# Binder replacements against a Thermoflexibacter ruber histidine kinase A protein

The target is the His Kinase A (phospho-acceptor) domain-containing protein from Thermoflexibacter ruber.

Target sequence: MNPWVFIGKSIYEVLPVEIYTQIVELLPSLLAGHYHSFEAMFHGQVVLNTLQPIANEEGQVESFVLASIDITERKKNEEKIKERNSLLEEIAWLQSHEMRRPVANILGLMHLIKMEEQDEDRKIRLYLEHLEKATEHLDQVIHKVVAKANGIV

Starting minibinder: MSDEFRIERIRRLNDDEVLVTVLQDGELSEFEVNLKDYPDLEPFSDGPSPEEVREIVAAAASIAEKLNIIVGVAFIRKDGSIRIPIFQKERR

Folding the sequences together gives this model.
Amino acid sequence: MNPWVFIGKSIYEVLPVEIYTQIVELLPSLLAGHYHSFEAMFHGQVVLNTLQPIANEEGQVESFVLASIDITERKKNEEKIKERNSLLEEIAWLQSHEMRRPVANILGLMHLIKMEEQDEDRKIRLYLEHLEKATEHLDQVIHKVVAKANGIV
Amino acid sequence: MSDEFRIERIRRLNDDEVLVTVLQDGELSEFEVNLKDYPDLEPFSDGPSPEEVREIVAAAASIAEKLNIIVGVAFIRKDGSIRIPIFQKERR
């Protein structure tokens, strides 16, 4: 048994003004066979309206299908995800910024050590090896953080 | 990203049944619709014949019931006016 709601009525009698004005505006495009969708707000609900033209065997558009889908919950979830992603990007930026100074300091110390004379380099070489390893480790951490932030697509 | 809904295909299986293929959120669904559940309607005397619209009307009503969404089928009359039977599942 079919759940008929409205039969044989004009679109002006059964649809909200927000929807039927869009249909009237889009009618030439629908007659040309073009798909359309639009969102409408209705008393705190977000409704996605789709308009699908239906052509007959001769290729003439004689009807179209209107589907109205409540997407309010989907929109709320998308907002929450966007807010979370923005926060994660901010955290990644702050961590990278806070690590930039110590990396620059380490590289500067390495440069100063290399510019010193090399006749005492048994101790200096050992310090340089430790600094290089520490810098490489820090660089790897920075890359992992950035890669993790970018991989949230 | 796009949340498009569309009827991909209405294919007649026999005298009494059509197969309806629907795309929603990138997912295809198929279901059989018995046309005997949707008798010929004459809401538009200058539009398509009842036989021509029965498959579309039956598809729309079945979609509204199975997917719990509002579906309407608008028919464009020769004078340019538009009439629209709308189908929706009973809301609770």

All the structures and binding effects described here come from computation, not measurement.

## Variant 1

Given asparagine in place of the binder's Pro43, phenylalanine in place of Ile56 and phenylalanine in place of Val71, the model would expect greatly diminished binding. Loop position 43 stays out of contact, and helix position 56 still leans on target Ile54. On strand 4, Val71 only grazes the target, whereas the ring presses against target Val65 and Ala67. Crowding is plausible, though no replacement is tested alone.

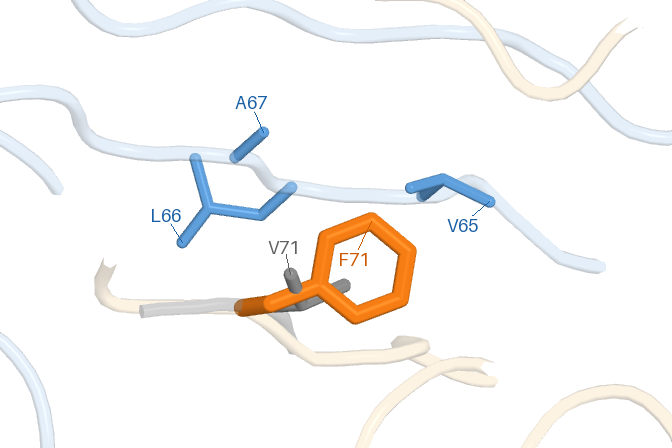
Phenylalanine in place of Val71 beside target Val65, Leu66 and Ala67, with the old side chain gray, the new one orange and the target blue. In every panel, a dashed line is a polar contact in that particular model; the description keeps to bonds found in a majority of the models.

## Variant 2

Here glutamine stands in place of Asp3, serine of Glu65, leucine of Val71 and valine of Ile82. Between this variant and the current lead, still the starting design, the predicted better binder is the lead, by far.

Loop residue Gln3 trades a salt bridge with target Arg74 for a hydrogen bond to target Glu78, and helix position 65 remains uninvolved. Leu71 again puts extra bulk against target Val65 and Ala67. On strand 5, the shorter Val82 loses target Leu27 and Phe64, along with its backbone hydrogen bond to target Ile11. Several of these changes could be costly.

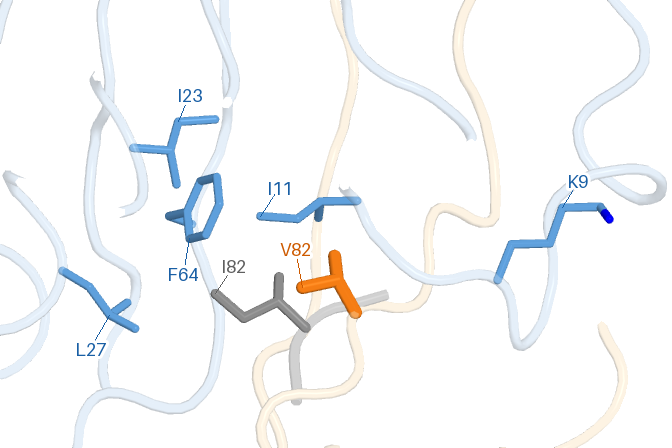
Valine in place of Ile82, with target Ile11, Leu27 and Phe64.

## Variant 3

With tryptophan in place of both Gln24 and Ile84, and isoleucine in place of Phe87, predicted affinity holds about steady. Trp24 on strand 2 firms up a faint contact with target Ile69. On strand 5, Trp84 keeps target Ile11 and Leu15 and adds Val14 and Leu66, while position 87 moves from target Trp4 to Ile7. The hydrophobic patch around position 84 apparently has room to spare, but filling it brings no net gain here.

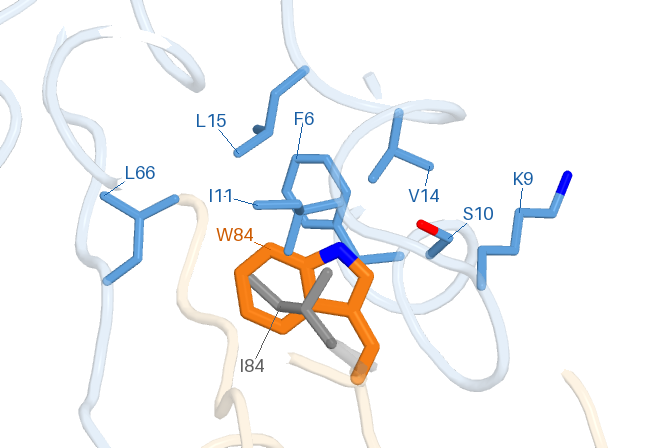
Tryptophan in place of Ile84, with target Ile11, Val14, Leu15 and Leu66.

## Variant 4

The variant with tyrosine in place of Gln24, methionine in place of Tyr38 and serine in place of Ile76 is modelled as roughly equivalent to the current lead. Tyr24 rests on target Ile69, while loop residue Met38 nearly lets go of target Trp4. Ser76 on strand 4 loses target Phe64 but keeps its backbone hydrogen bond to target Glu62, so the backbone may matter more here than the side chain.

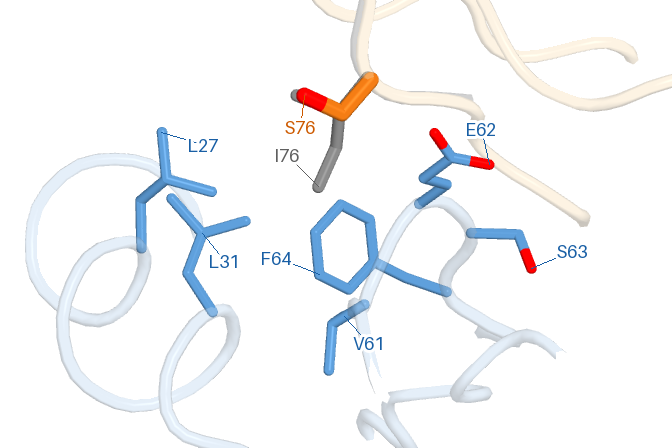
Serine in place of Ile76, near target Glu62 and Phe64.

## Variant 5

Given glycine in place of Phe5, asparagine of Ile7, threonine of Pro43 and tyrosine of Phe75, expected binding is much diminished. The model cannot place this binder reliably, so only the old contacts offer clues. On strand 1, Phe5 covers target Ala67 and Ile69, and Ile7 covers target Val65. Stripping that hydrophobic cover seems likelier to hurt than changing the noncontacting Pro43 or adding a hydroxyl to Phe75, which lies on target Ser63.

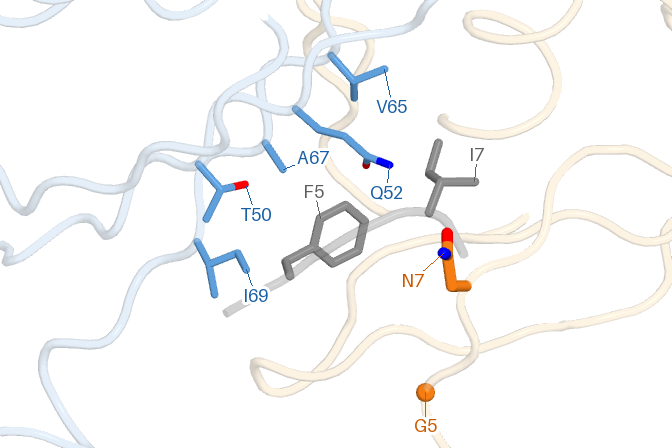
Glycine in place of Phe5 and asparagine in place of Ile7, laid onto the earlier pose near target Val65, Ala67 and Ile69.

## Variant 6

Take tryptophan in place of Arg6, valine in place of Ile56 and proline in place of Ile82: the current lead is predicted to be the better binder of the two. Trp6 on strand 1 keeps target Tyr35 and adds Gln52, but neighboring Phe5 loses its hydrogen bond to that tyrosine. Val56 scarcely reaches target Ile54. Pro82 preserves the hydrophobic contacts, yet it has no amide hydrogen to donate, and the backbone bond to target Ile11 disappears. That may account for part of the drop.

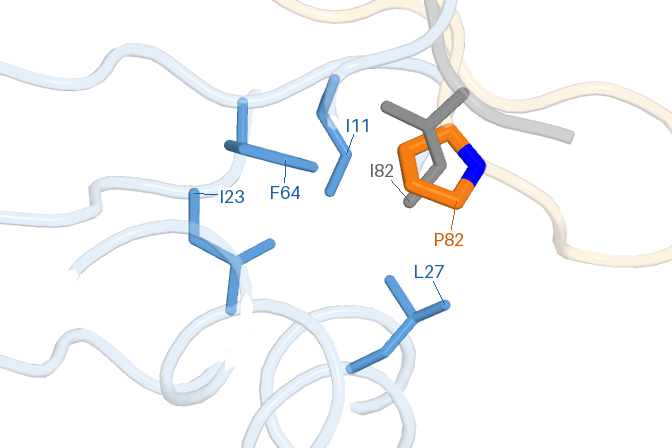
Proline in place of Ile82, with target Ile11, Leu27 and Phe64.

## Variant 7

With valine in place of Pro43, leucine in place of Ile70 and alanine in place of Ile86, computed affinity stays about level. Position 43 again makes no lasting contact. Leu70 on strand 4 keeps both the packing and the backbone bond with target Ser68. Ala86 on strand 5 gives up target Val14, Leu15 and a backbone bond to Val5, touching target Ile7 instead. The contacts don't explain why that costs so little.

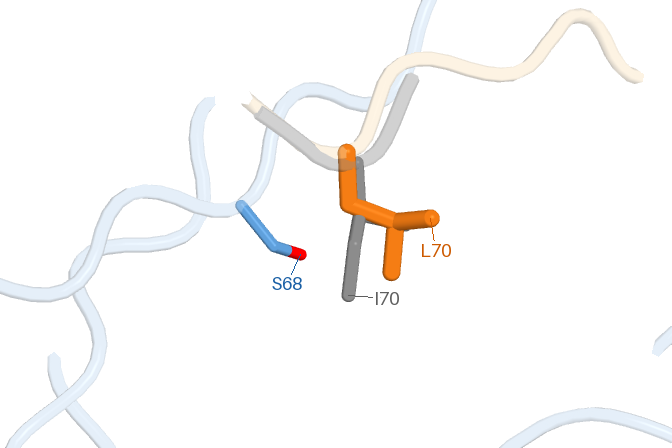
Leucine in place of Ile70, beside target Ser68.

## Variant 8

The variant carrying lysine in place of Arg6, asparagine of Asp25, leucine of Pro43 and alanine of Arg83 is predicted to bind much like the current lead. Lys6, long and flexible like arginine, still lies on target Tyr35, and Leu43 stays clear of the target. Loop residue Asn25 forfeits a salt bridge with target Arg74, and Ala83 on strand 5 loses a hydrogen bond to target Gly8. Both links look dispensable, perhaps because water competes for them.

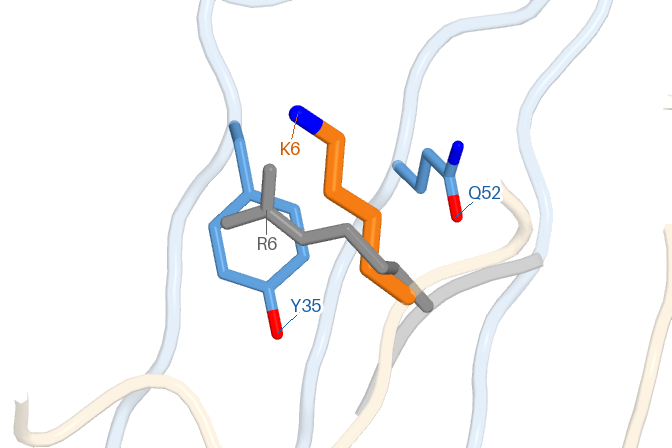
Lysine in place of Arg6, near target Tyr35 and Gln52.

## Variant 9

Given arginine in place of Ala74, alanine in place of Ile76 and glutamate in place of Gln88, the model would expect sharply diminished binding. No trustworthy arrangement of the complex emerges. Loop residue Gln88 only brushes the target in the lead, and position 76 has already tolerated a small residue. Suspicion falls on position 74 in strand 4, where alanine sits against target Phe64 and bonds to its backbone, probably leaving little room for a long, charged side chain.

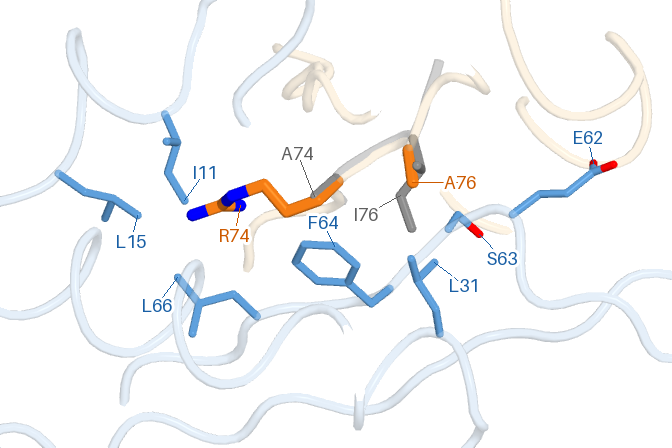
Arginine in place of Ala74 and alanine in place of Ile76, with target Glu62, Ser63 and Phe64.

## Variant 10

Now put lysine in place of Gly47, phenylalanine in place of Pro48 and methionine in place of Ile84. Of this variant and the current lead, the predicted better binder is the variant, which takes over with all three replacements.

The loop at 47 and 48 previously made almost no contact. Lys47 now meets target Glu62, a suitable partner for a positive charge, and Phe48 spreads across target Ile54, Ala55, Asn56, Glu62 and Ser63. Flexible Met84 adds target Val14. The newly engaged loop is an appealing explanation, although the credit is shared.

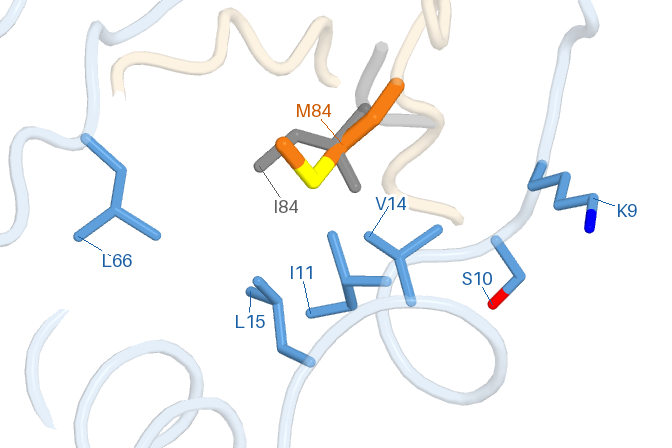
Methionine in place of Ile84, with target Ile11, Val14 and Leu15.

## Variant 11

With histidine in place of Glu42, lysine of Phe44, proline of Glu52 and glutamine of Lys89, predicted affinity goes down steeply. The binder's position becomes too uncertain to read contacts. In the lead's loops, Phe44 rests on target Gly8, Glu42 skims it, and Lys89 lies on target Trp4. Removing Glu52 should relieve repulsion from target Glu57, but proline may disturb its helix, and losing the Phe44 ring could also hurt.

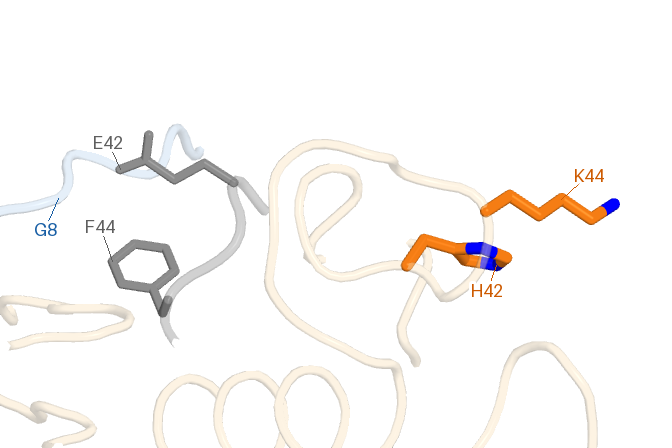
Lysine in place of Phe44 and histidine in place of Glu42, laid onto the earlier pose near target Gly8.

## Variant 12

The variant with valine in place of Ile76, phenylalanine in place of Arg83 and arginine in place of Gln88 is computed to be about equivalent to the current lead. Val76 loses target Leu27 and Phe64 but keeps its backbone bond, echoing Ser76. Phe83 settles on target Lys9, which arginine only grazes. Arg88 retains a backbone bond to target Val5 and adds contact with target Ile7. The lead is unchanged.

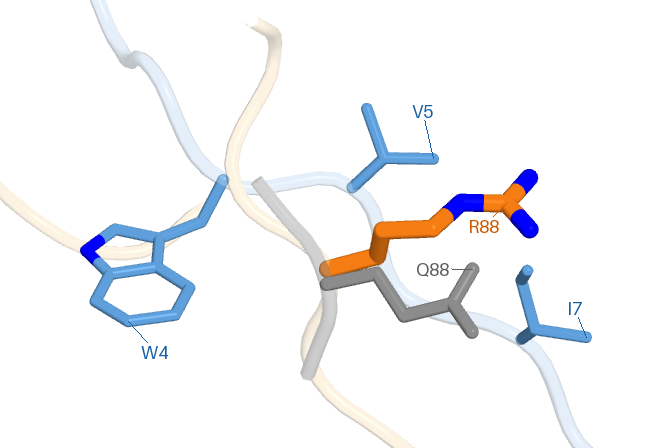
Arginine in place of Gln88, with target Trp4, Val5 and Ile7.

## Variant 13

Given leucine in place of Arg6, glycine in place of Lys47 and leucine in place of Met84, the model would expect diminished binding. Leu6 keeps arginine's contacts with target Tyr35 and Gln52, but Gly47 abandons target Glu62 and Leu84 no longer reaches target Val14. Since Phe48 is still present, the drop suggests that Lys47, Met84 or Arg6 contributes too.

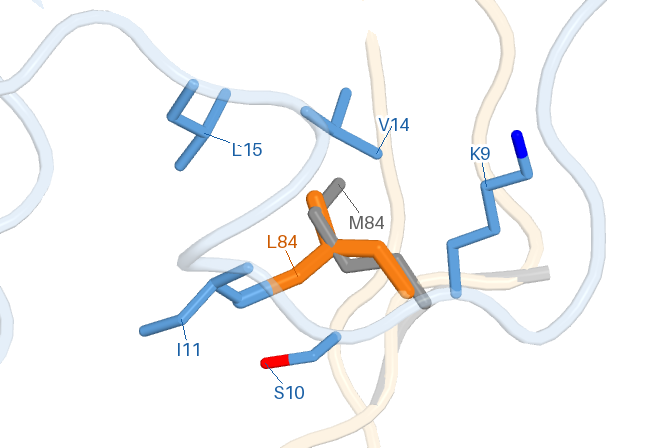
Leucine in place of Met84, with target Ile11, Val14 and Leu15.

## Variant 14

Here phenylalanine stands in place of Leu41, leucine of Phe75, aspartate of Phe87 and leucine of Lys89. Of the two designs, the current lead is the far better binder in the model. The variant shifts on the target. Loop position 41 leaves target Phe6, Leu75 loosens from target Ser63, and positions 87 and 89 both leave target Trp4. Aspartate is a poor match for that aromatic surface, though the damage is too widespread to pin on one replacement.

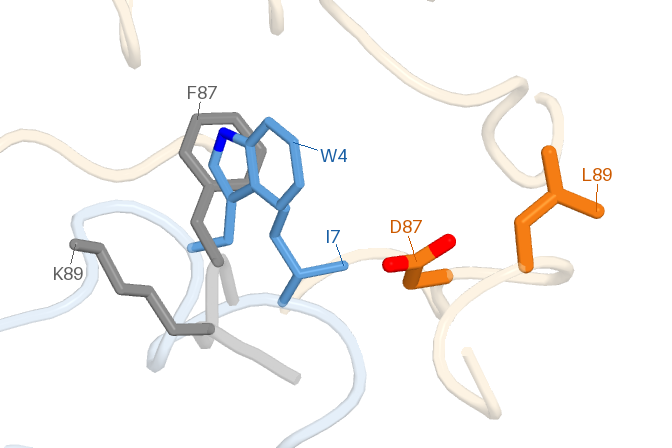
Aspartate in place of Phe87 and leucine in place of Lys89 near target Trp4 and Ile7, with the old binder laid onto the new pose.

## Variant 15

With serine in place of Glu4, glutamine in place of Asp37 and tryptophan in place of Val71, predicted affinity falls a long way. Loop residues Ser4 and Gln37 only brush target Tyr35 and Asn2, respectively. Trp71 makes little contact despite its size, and binder Phe48 and Ala74 both lose their links to target Ser63. Every enlargement of Val71 has accompanied a large drop, suggesting that bulk here keeps strand 4 from seating properly.

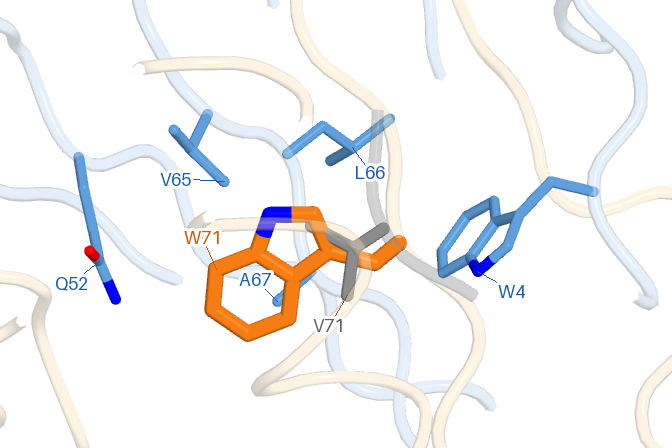
Tryptophan in place of Val71, near target Val65, Leu66 and Ala67.

## Variant 16

The variant with leucine in place of Ile56, glycine of Ala74, asparagine of Pro85 and arginine of Gln88 is predicted to be an improved binder, and all four replacements are kept. Leu56 tightens a marginal contact with target Ile54. Gly74 gives up packing on target Phe64 but retains its backbone bonds. On strand 5, Asn85 turns a glancing contact into packing on target Ile7 and a hydrogen bond to target Gly8. Arg88 loses its backbone bond to target Val5 and already featured in a neutral variant, so the other replacements are likelier contributors.

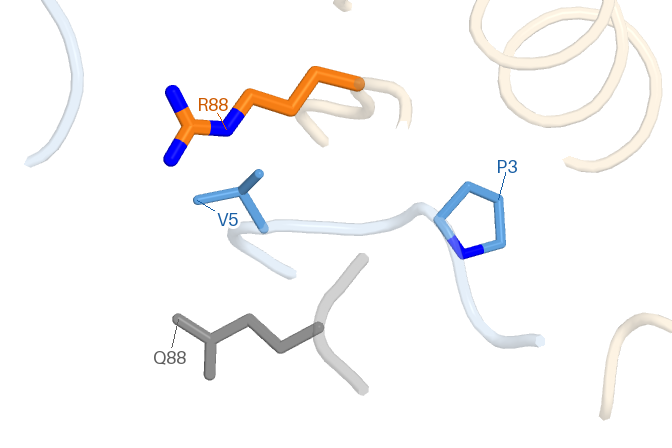
Arginine in place of Gln88 near target Pro3 and Val5, with the old binder laid onto the new pose.

## What this target wants

Variant 16 is the best design overall. It is predicted to bind far better than the start, with a confidently modelled interface.

Final sequence: MSDEFRIERIRRLNDDEVLVTVLQDGELSEFEVNLKDYPDLEPFSDKFSPEEVRELVAAAASIAEKLNIIVGVGFIRKDGSIRMNIFRKERR

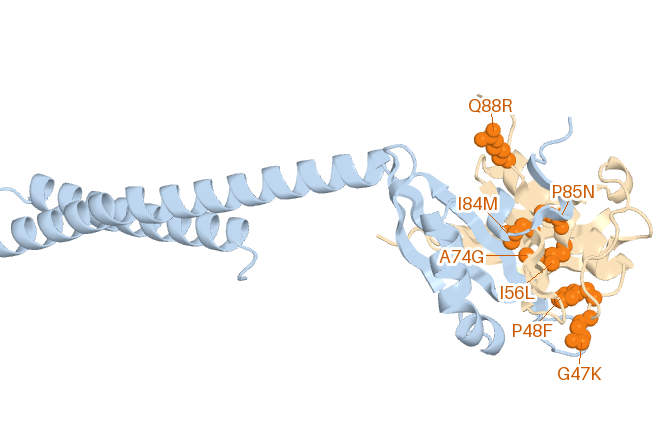
The final complex, with the target pale blue, the binder pale orange and side chains that differ from the start as orange spheres.

The predictions favor backbone pairing along two stretches: binder positions 70 to 76 with target Glu62 to Ser68, and binder positions 82 to 86 with target Phe6 to Ile11. On strand 4, they favor compact residues, with valine at 71 and glycine or alanine at 74, while 76 is more forgiving. On strand 5, they favor isoleucine at 82 and methionine at 84 against the hydrophobic patch around target Ile11, with asparagine at 85.

The best-predicted designs also keep hydrophobic Phe5 and Ile7 on the target's strands, and bring Lys47 to target Glu62 and Phe48 to the surface around target Ile54, which binder Leu56 also touches.

The predictions argue against bulk at 71 or 74, valine or proline at 82, proline in the helix at 52, and stripping the hydrophobic side chains from 5, 7, 44 or 87. Because every variant combines several replacements, each of these preferences remains an inference.